Mutating a minibinder against a beta strand repeat protein

The target is a DUF4097 family beta strand repeat-containing protein from Heyndrickxia, or possibly one domain of it.

Target sequence: MYVPEKWYESLQVKNNDGRVRAGDLVARDIRIKTENGKIERNHISGDTITAEANDGSSTLENVKASLVKVKSENGKIVLKNLDSRVSGKAGDGSILFTTRHLNHPVELRAIDGNIKIQTEENPANATIRASAEDGRVDIFGSSDGNRVFGSGKPLIQLFTADGNIAVEKTK

Starting binder sequence: SELSFEFDDDGRLRRIRVDGEILVQFSEDGTTATFPVNDPDYPRLRVDVEQPPVDPDKIRIDIDDKTTRVRMEDGDNTAEVIVRR

A model of the two together, with the target as the first chain:
């Protein structure tokens, strides 16, 4: 059986136009940035993973890390199956976060866009705080922007200036 | 470090090698650059970057004992991959 013993300290990828695809990456600090394009990632492990897109979507799935940070100026952020703390920021675009469990801290912020979290399971433990300055909040069918489940940990914090926030169960 | 450039029958750049190992490989139409970073002491790592085809004269490669950098810049057509040990 072969198991590599070292991780790269960092991987940085930048491109102006086009898609960046990365798979089976293992590095301590992973940073991917595109001006006009799409970021697609599957099977990444690291300490800190940063993805930034100015115009275009960022899709990250199947990630194990201490922290994932995703930013988009104009475009959609799609996050799926992240085993990490999550920070997502969208300027003009929606954020979709799909996960089996809400078991890590999450912070999602948008200026002009919707934020949606879809979980496969109702949270056993979480505090969900959602604020929509001009829009609606729906946390598992309730318009209450502060829902506490079980122990109240982890904290899930959602904000949009102009848009709707929904946290719902898939199926 | 010894660079080698490999071209297909149509004169399109297909691969750049450093000391015999592939540093970057291009798809047949030149629109995808693949960086298969292979170091036996580290996990295999691969990044695919879509881009318009780039003139080989616009590719810069900087390698030292900790860092491998490939930069492709042809006007607004830019891409860069940096790996640090």
């Amino acid at each position: 059986m072969y198991v590599p013993e070292k991780w790269y300290e960092s991987l940085q990828v930048k491109n102006n136009d086009g898609r960046v695809r990365a798979g089976d990456l293992v590095a301590r600090d992973i940073r991917i940035k595109t001006e006009n394009g799409k970021i697609e990632r599957n099977h990444i492990s690291g300490d800190t993973i940063t993805a930034e897109a100015n115009d275009g979507s960022s899709t990250l799935e199947n990630v194990k890390a201490s922290l994932v940070k995703v930013k988009s100026e104009n475009g959609k952020i799609v996050l799926k199956n992240l085993d990490s703390r999550v920070s997502g920021k969208a300027g003009d675009g929606s954020i979709l976060f799909t996960t089996r469990h809400l078991n890590h801290p999450v912070e999602l912020r948008a200026i002009d866009g919707n934020i949606k979290i879809q979980t496969e399971e109702n949270p056993a433990n979480a505090t969900i705080r959602a604020s929509a300055e001009d829009g609606r909040v729906d946390i598992f069918g309730s318009s209450d922007g502060n829902r506490v489940f079980g122990s109240g940990k982890p904290l899930i914090q959602l904000f949009t200036a102009d848009g709707n926030i929904a946290v719902e169960k898939t199926k | 470090s010894e660079l080698s450039f490999e071209f297909d029958d149509d004169g399109r750049l297909r691969r750049i090698r450093v000391d015999g190992e592939i540093l970057v490989q291009f798809s047949e139409d030149g629109t995808t650059a693949t960086f298969p970073v292979n170091d036996p002491d580290y996990p295999r790592l691969r990044v695919d970057v879509e881009q318009p085809p780039v003139d080989p004269d616009k590719i810069r490669i900087d390698i030292d004992d900790k860092t491998t950098r490939v930069r492709m810049e042809d006007g607004d057509n830019t891409a860069e991959v940096i790996v640090r040990r």

The site comprises two target strands, Glu9 to Asn15 and roughly Arg19 to Val26, their connecting turn, and a loop bearing Lys6, Trp7 and Tyr8. The 85-residue binder pairs its eighth strand with the first of these strands and its fifth with the second. All structures, and the direction of every binding change, are computed rather than measured. Each mutant alters the running best binder, initially the starting design.

The first mutant changes arginine 46 to glutamine and arginine 85 to glutamate. Arg46 grazes target Ala22, Gly23 and Leu25, while Arg85 rests against target Tyr8. Predicted affinity falls sharply. Gln46 forms a backbone hydrogen bond with target Arg21, but the binder shifts and its Tyr42 leaves the target loop, a likely cost.

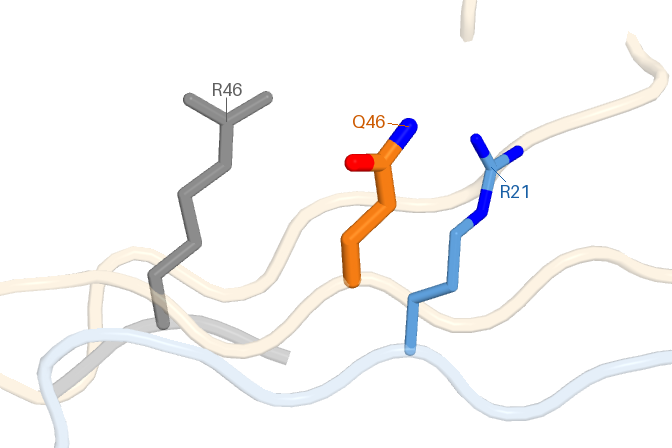
Arginine 46 (gray) to glutamine (orange) beside target Arg21 (blue), with the old binder laid onto the new pose. Dashes in these pictures mark polar contacts in a single prediction; a bond that most other predictions lack is treated as absent in the text.

Next come tyrosine 42 to histidine and arginine 84 to glutamine. Tyr42 lies against target Lys6, Trp7 and Tyr8, and Arg84 pairs its backbone with target Glu9 and Ser10. The fall in predicted affinity is large. His42 hydrogen bonds to the backbone of target Trp7 but loses Lys6, while Gln84 adds contacts with target Glu9 and Ser10. New polar bonds may not replace the larger ring's packing.

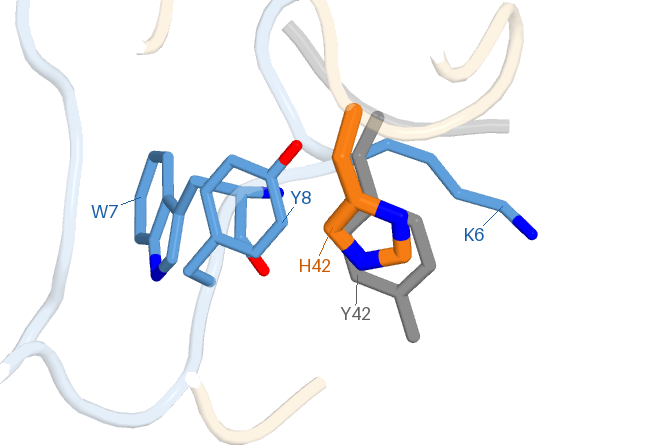
Tyrosine 42 to histidine, with target Lys6, Trp7 and Tyr8.

Tyrosine 42 to histidine is then paired with aspartate 48 to glutamate, where the backbone bonds to target Arg21. Predicted affinity again falls steeply. Glu48 gains a salt bridge to that arginine, but His42 only brushes the target. The shared mutation suggests that the tyrosine matters.

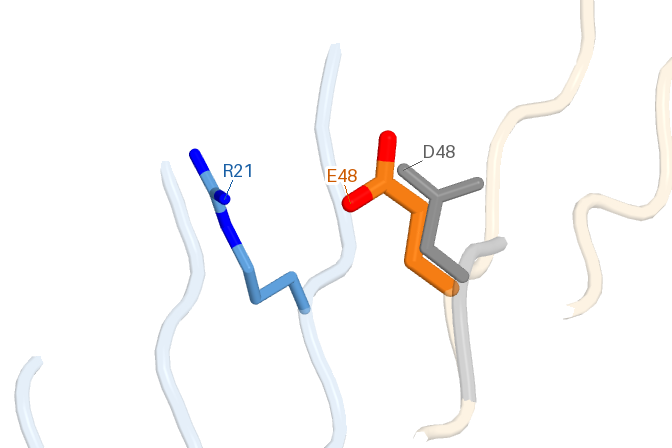
Aspartate 48 to glutamate, with target Arg21.

The fourth mutant changes aspartate 48 to serine and arginine 84 to histidine, both positions that meet the target through backbone bonds. Predicted affinity falls. Those bonds persist and His84 adds packing against target Glu9, so the contacts do not explain the loss.

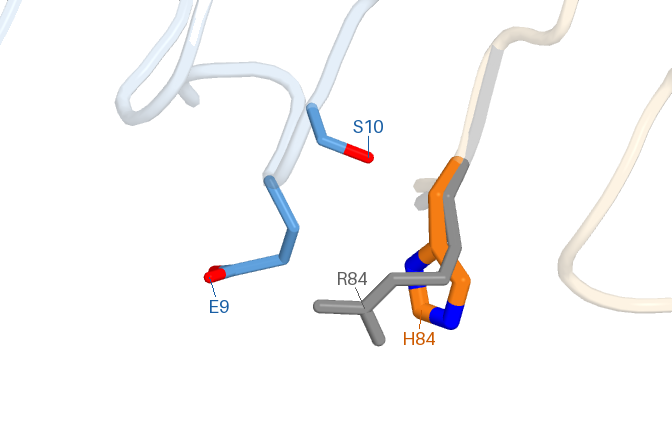
Arginine 84 to histidine, with target Glu9 and Ser10.

Proline 40 to lysine joins arginine 46 to glutamine and aspartate 48 to glutamate. Pro40 skims target Tyr2, and the others lie along the target's second strand. Predicted affinity is essentially unchanged. Lys40 makes no lasting contact, while the others keep theirs. Gln46 is tolerated here, which casts suspicion on Glu85 in the first mutant.

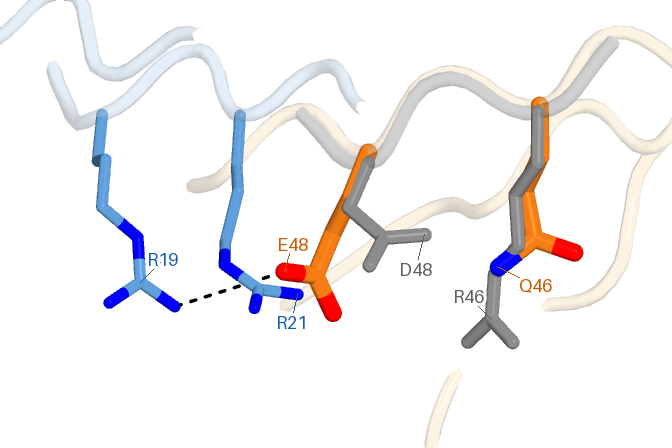
Aspartate 48 to glutamate and arginine 46 to glutamine, with target Arg19 and Arg21.

The sixth mutant combines alanine 33 to proline, off the interface, with proline 40 to alanine, near target Tyr2. Predicted affinity falls a long way. Neither new residue holds the target, and binder Tyr42 loses its loop contacts. Proline lacks a backbone amide hydrogen and may distort the binder's fourth strand, though its effect is not isolated.

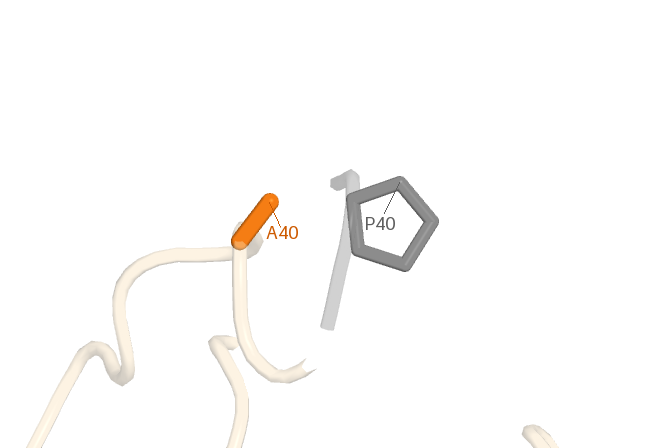
Proline 40 to alanine, with the old binder laid onto the new pose and no target residue close enough to draw.

Aspartate 41 to isoleucine comes with aspartate 48 to glutamine. Asp41 lightly touches target Lys6, and Asp48 pairs with target Arg21. Predicted affinity falls sharply. Ile41 settles against that lysine and Gln48 keeps the pairing, leaving no evident cause. A branched side chain may suit the binder's loop poorly.

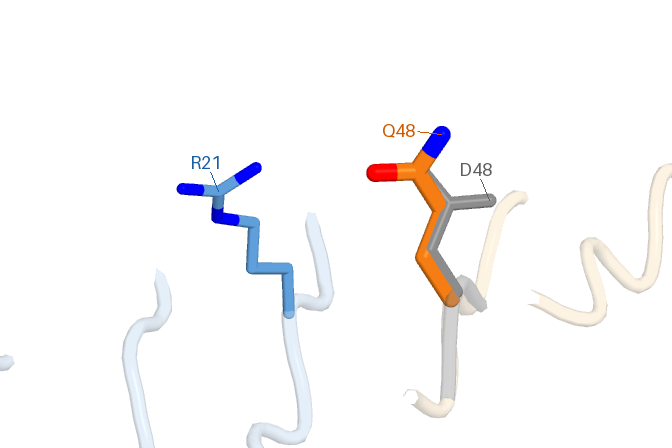
Aspartate 48 to glutamine, with target Arg21.

The eighth mutant changes leucine 45 to histidine, arginine 46 to leucine and aspartate 48 to glutamate. Of these, Leu45 supplies the packing, against target Tyr8, Leu11 and Leu25. A large fall in predicted affinity follows. His45 leaves that patch and binder Tyr42 disengages, despite new bonds from Leu46 to target Gly23 and from Glu48 to target Arg21. The polar ring probably matches this hydrophobic surface badly.

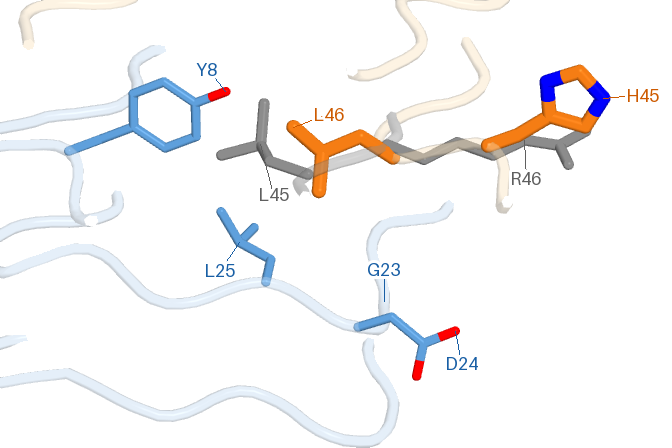
Leucine 45 to histidine and arginine 46 to leucine near target Tyr8, Gly23, Asp24 and Leu25, with the old binder laid onto the new pose.

Next are valine 37 to leucine, aspartate 41 to glycine and valine 47 to isoleucine. Val37 contacts target Tyr8, Asp41 grazes target Lys6, and Val47 meets target Leu11 and Val13. Predicted affinity rises, and all three mutations enter the running best. Gly41 bonds backbone to backbone with target Lys6, and binder Asp39 gains a hydrogen bond and packing with target Tyr8. Leu37 retains target Tyr8, while Ile47 retains target Val13 but loses Leu11. Glycine's flexibility may let the loops fit together, but no mutation can be credited alone.

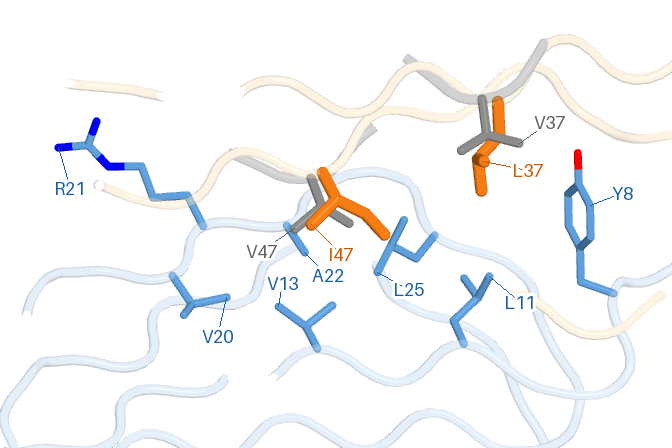
Valine 47 to isoleucine and valine 37 to leucine, with target residues including Tyr8, Leu11 and Val13.

The tenth mutant changes aspartate 39 to tryptophan and isoleucine 47 to threonine, which touch target Tyr8 and Val13 respectively. Predicted affinity falls steeply, and the binder cannot be placed reliably. Losing either the aspartate's hydrogen bond or the isoleucine's nonpolar surface could contribute.

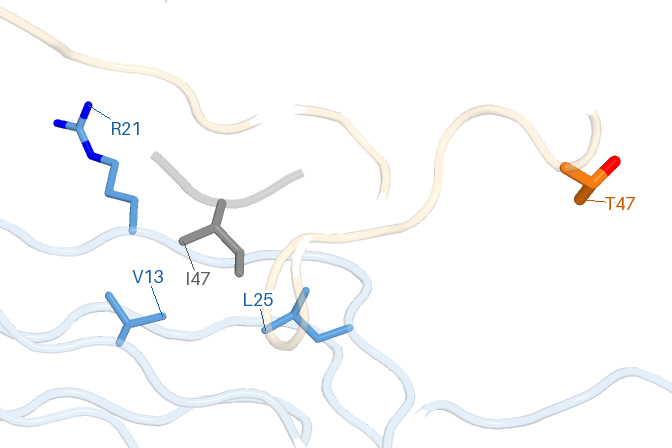
Isoleucine 47 to threonine near target Val13, Arg21 and Leu25, with the mutant laid onto the earlier pose.

Tyrosine 42 to tryptophan, against the target loop, accompanies valine 81 to lysine, against target Val13. Predicted affinity falls far below the running best, again with no trustworthy arrangement of the complex. The bulkier ring may not fit, or lysine may bring charge into a hydrophobic contact.

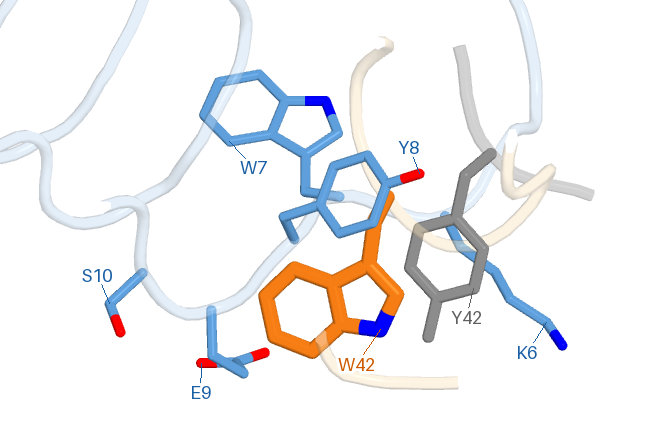
Tyrosine 42 to tryptophan near target Lys6 through Ser10, with the mutant laid onto the earlier pose.

The twelfth mutant changes arginine 46 to phenylalanine, isoleucine 47 to tyrosine and aspartate 48 to tyrosine. Arg46 skims target Gly23 and Leu25, Ile47 contacts target Val13, and Asp48 pairs with target Arg21. Predicted affinity falls sharply. Both tyrosines add contacts, but binder Glu50 loses some with target Gly18 and Arg19, and binder Val83 loses target Leu11. The rings may crowd the paired strands.

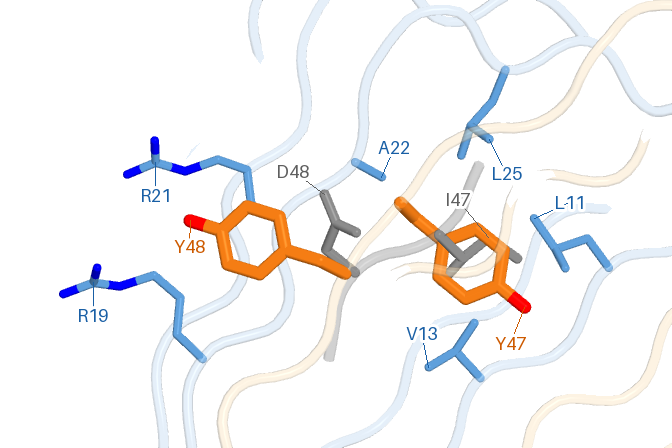
Isoleucine 47 and aspartate 48 to tyrosine, with target residues including Leu11, Val13, Arg21 and Ala22.

Glutamate 80 to isoleucine, arginine 84 to histidine and arginine 85 to glutamate follow. The first two positions pair with the target backbone at Lys14 and at Glu9 and Ser10, while Arg85 meets target Tyr8. The result is a large fall in predicted affinity. These contacts survive, although binder Asp39 loses its packing against target Tyr8. Removing the arginines may be unfavorable near the acidic target Glu9.

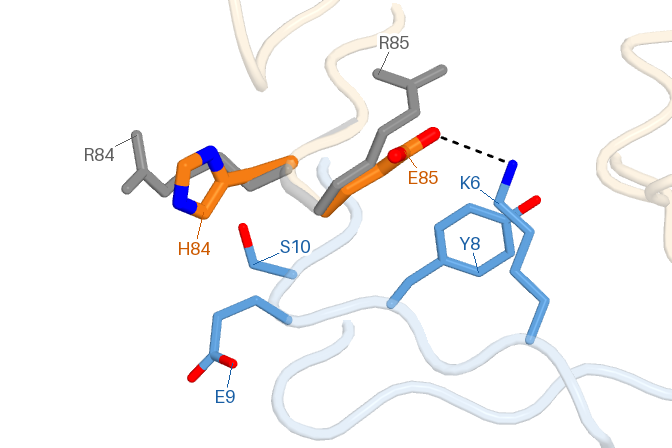
Arginine 84 to histidine and arginine 85 to glutamate, with target Lys6, Tyr8, Glu9 and Ser10.

The fourteenth mutant changes proline 36 to threonine and threonine 78 to leucine. Pro36 has no lasting target contact, and Thr78 bonds to the backbone of target Asn16. Predicted affinity rises, so both are carried forward. Leu78 keeps that bond and also lies against the asparagine, while binder Leu45 and Ile47 regain target Leu11. Binder Leu37 and Val83 lose target Tyr8 and Leu11 respectively. Added packing, or a more regular strand without proline, could explain the gain.

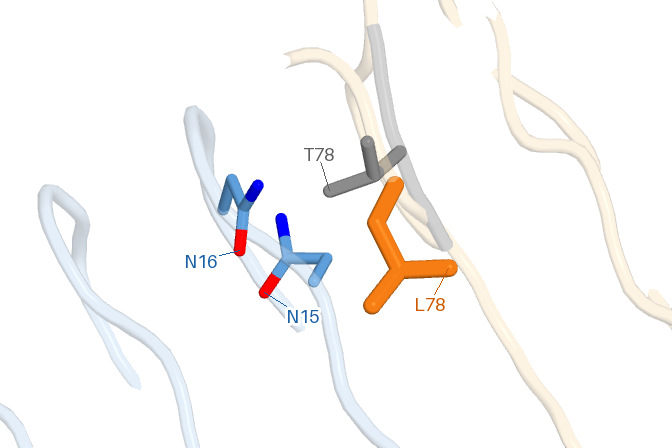
Threonine 78 to leucine, with target Asn15 and Asn16.

Glutamine 25 to aspartate, off the interface, is combined with aspartate 48 to glutamate and valine 49 to leucine, which meet target Arg21 and Asn15 respectively. Predicted affinity holds about level, and the running best stands. Glu48 forms its salt bridge and Leu49 reaches target Val20, apparently with little net benefit.

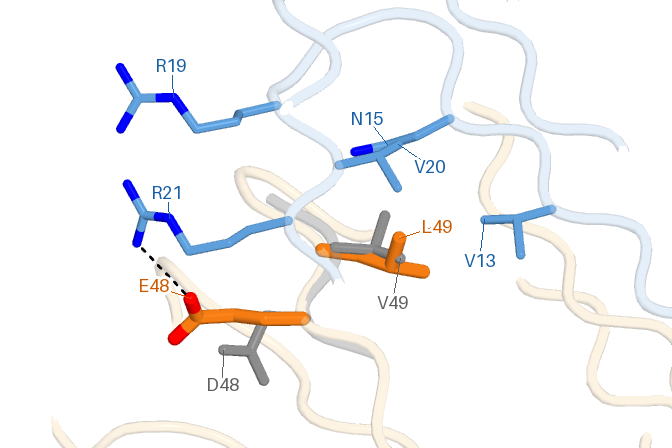
Valine 49 to leucine and aspartate 48 to glutamate, with target residues including Asn15, Val20 and Arg21.

The sixteenth mutant changes leucine 45 to isoleucine, glutamine 51 to arginine and isoleucine 61 to valine. Only Leu45 steadily contacts the target, at Tyr8 and Leu11. Predicted affinity hardly moves, and the mutations are not kept. Ile45 trades target Leu11 for Leu25, and Arg51 brushes target Asp17. A similar hydrophobic side chain seems acceptable at position 45.

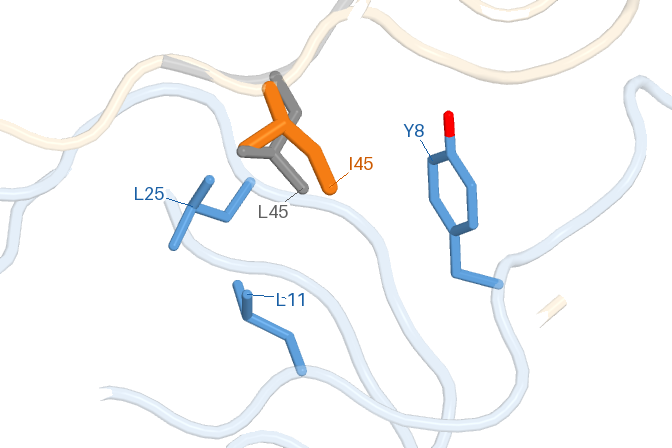
Leucine 45 to isoleucine, with target Tyr8, Leu11 and Leu25.

The best design overall is the fourteenth mutant, carrying Thr36, Leu37, Gly41, Ile47 and Leu78. Its predicted affinity is far above the starting design's, and its interface is modelled with confidence.

Final binder sequence: SELSFEFDDDGRLRRIRVDGEILVQFSEDGTTATFTLNDPGYPRLRIDVEQPPVDPDKIRIDIDDKTTRVRMEDGDNLAEVIVRR

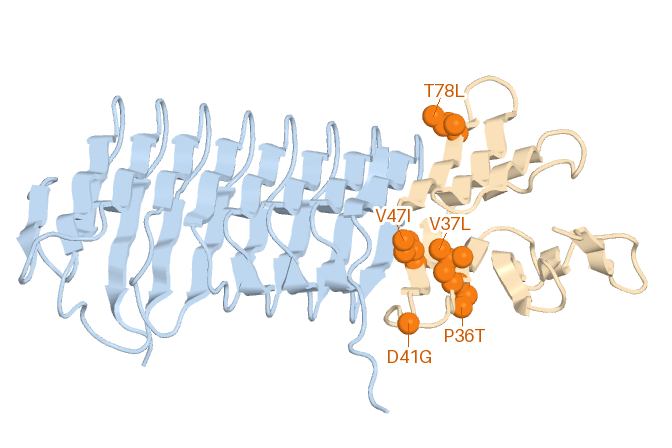
The final complex, with the target pale blue, the binder pale orange and side chains that differ from the start as orange spheres.

The predictions favor a binder that pairs its backbone with both target strands, through positions 48 and 50 and positions 78, 80, 82 and 84. Between these, they favor moderate aliphatic side chains: leucine or isoleucine at 45, isoleucine at 47 and valine at 81, covering target Tyr8, Leu11 and Val13. Binder Asp39, Gly41 and Tyr42 suit the target loop, and binder Leu78 suits target Asn16.

Because the mutations came in groups, the warnings are inferences. The predictions disfavor polar or charged residues at binder positions 45, 47 and 81, a run of aromatic rings at 46 to 48, proline at 33, and replacing Tyr42 or the terminal arginines. A salt bridge to target Arg21 shows no clear benefit, and extra contacts are not favored when they come at the expense of the hold on the target's Tyr8 loop.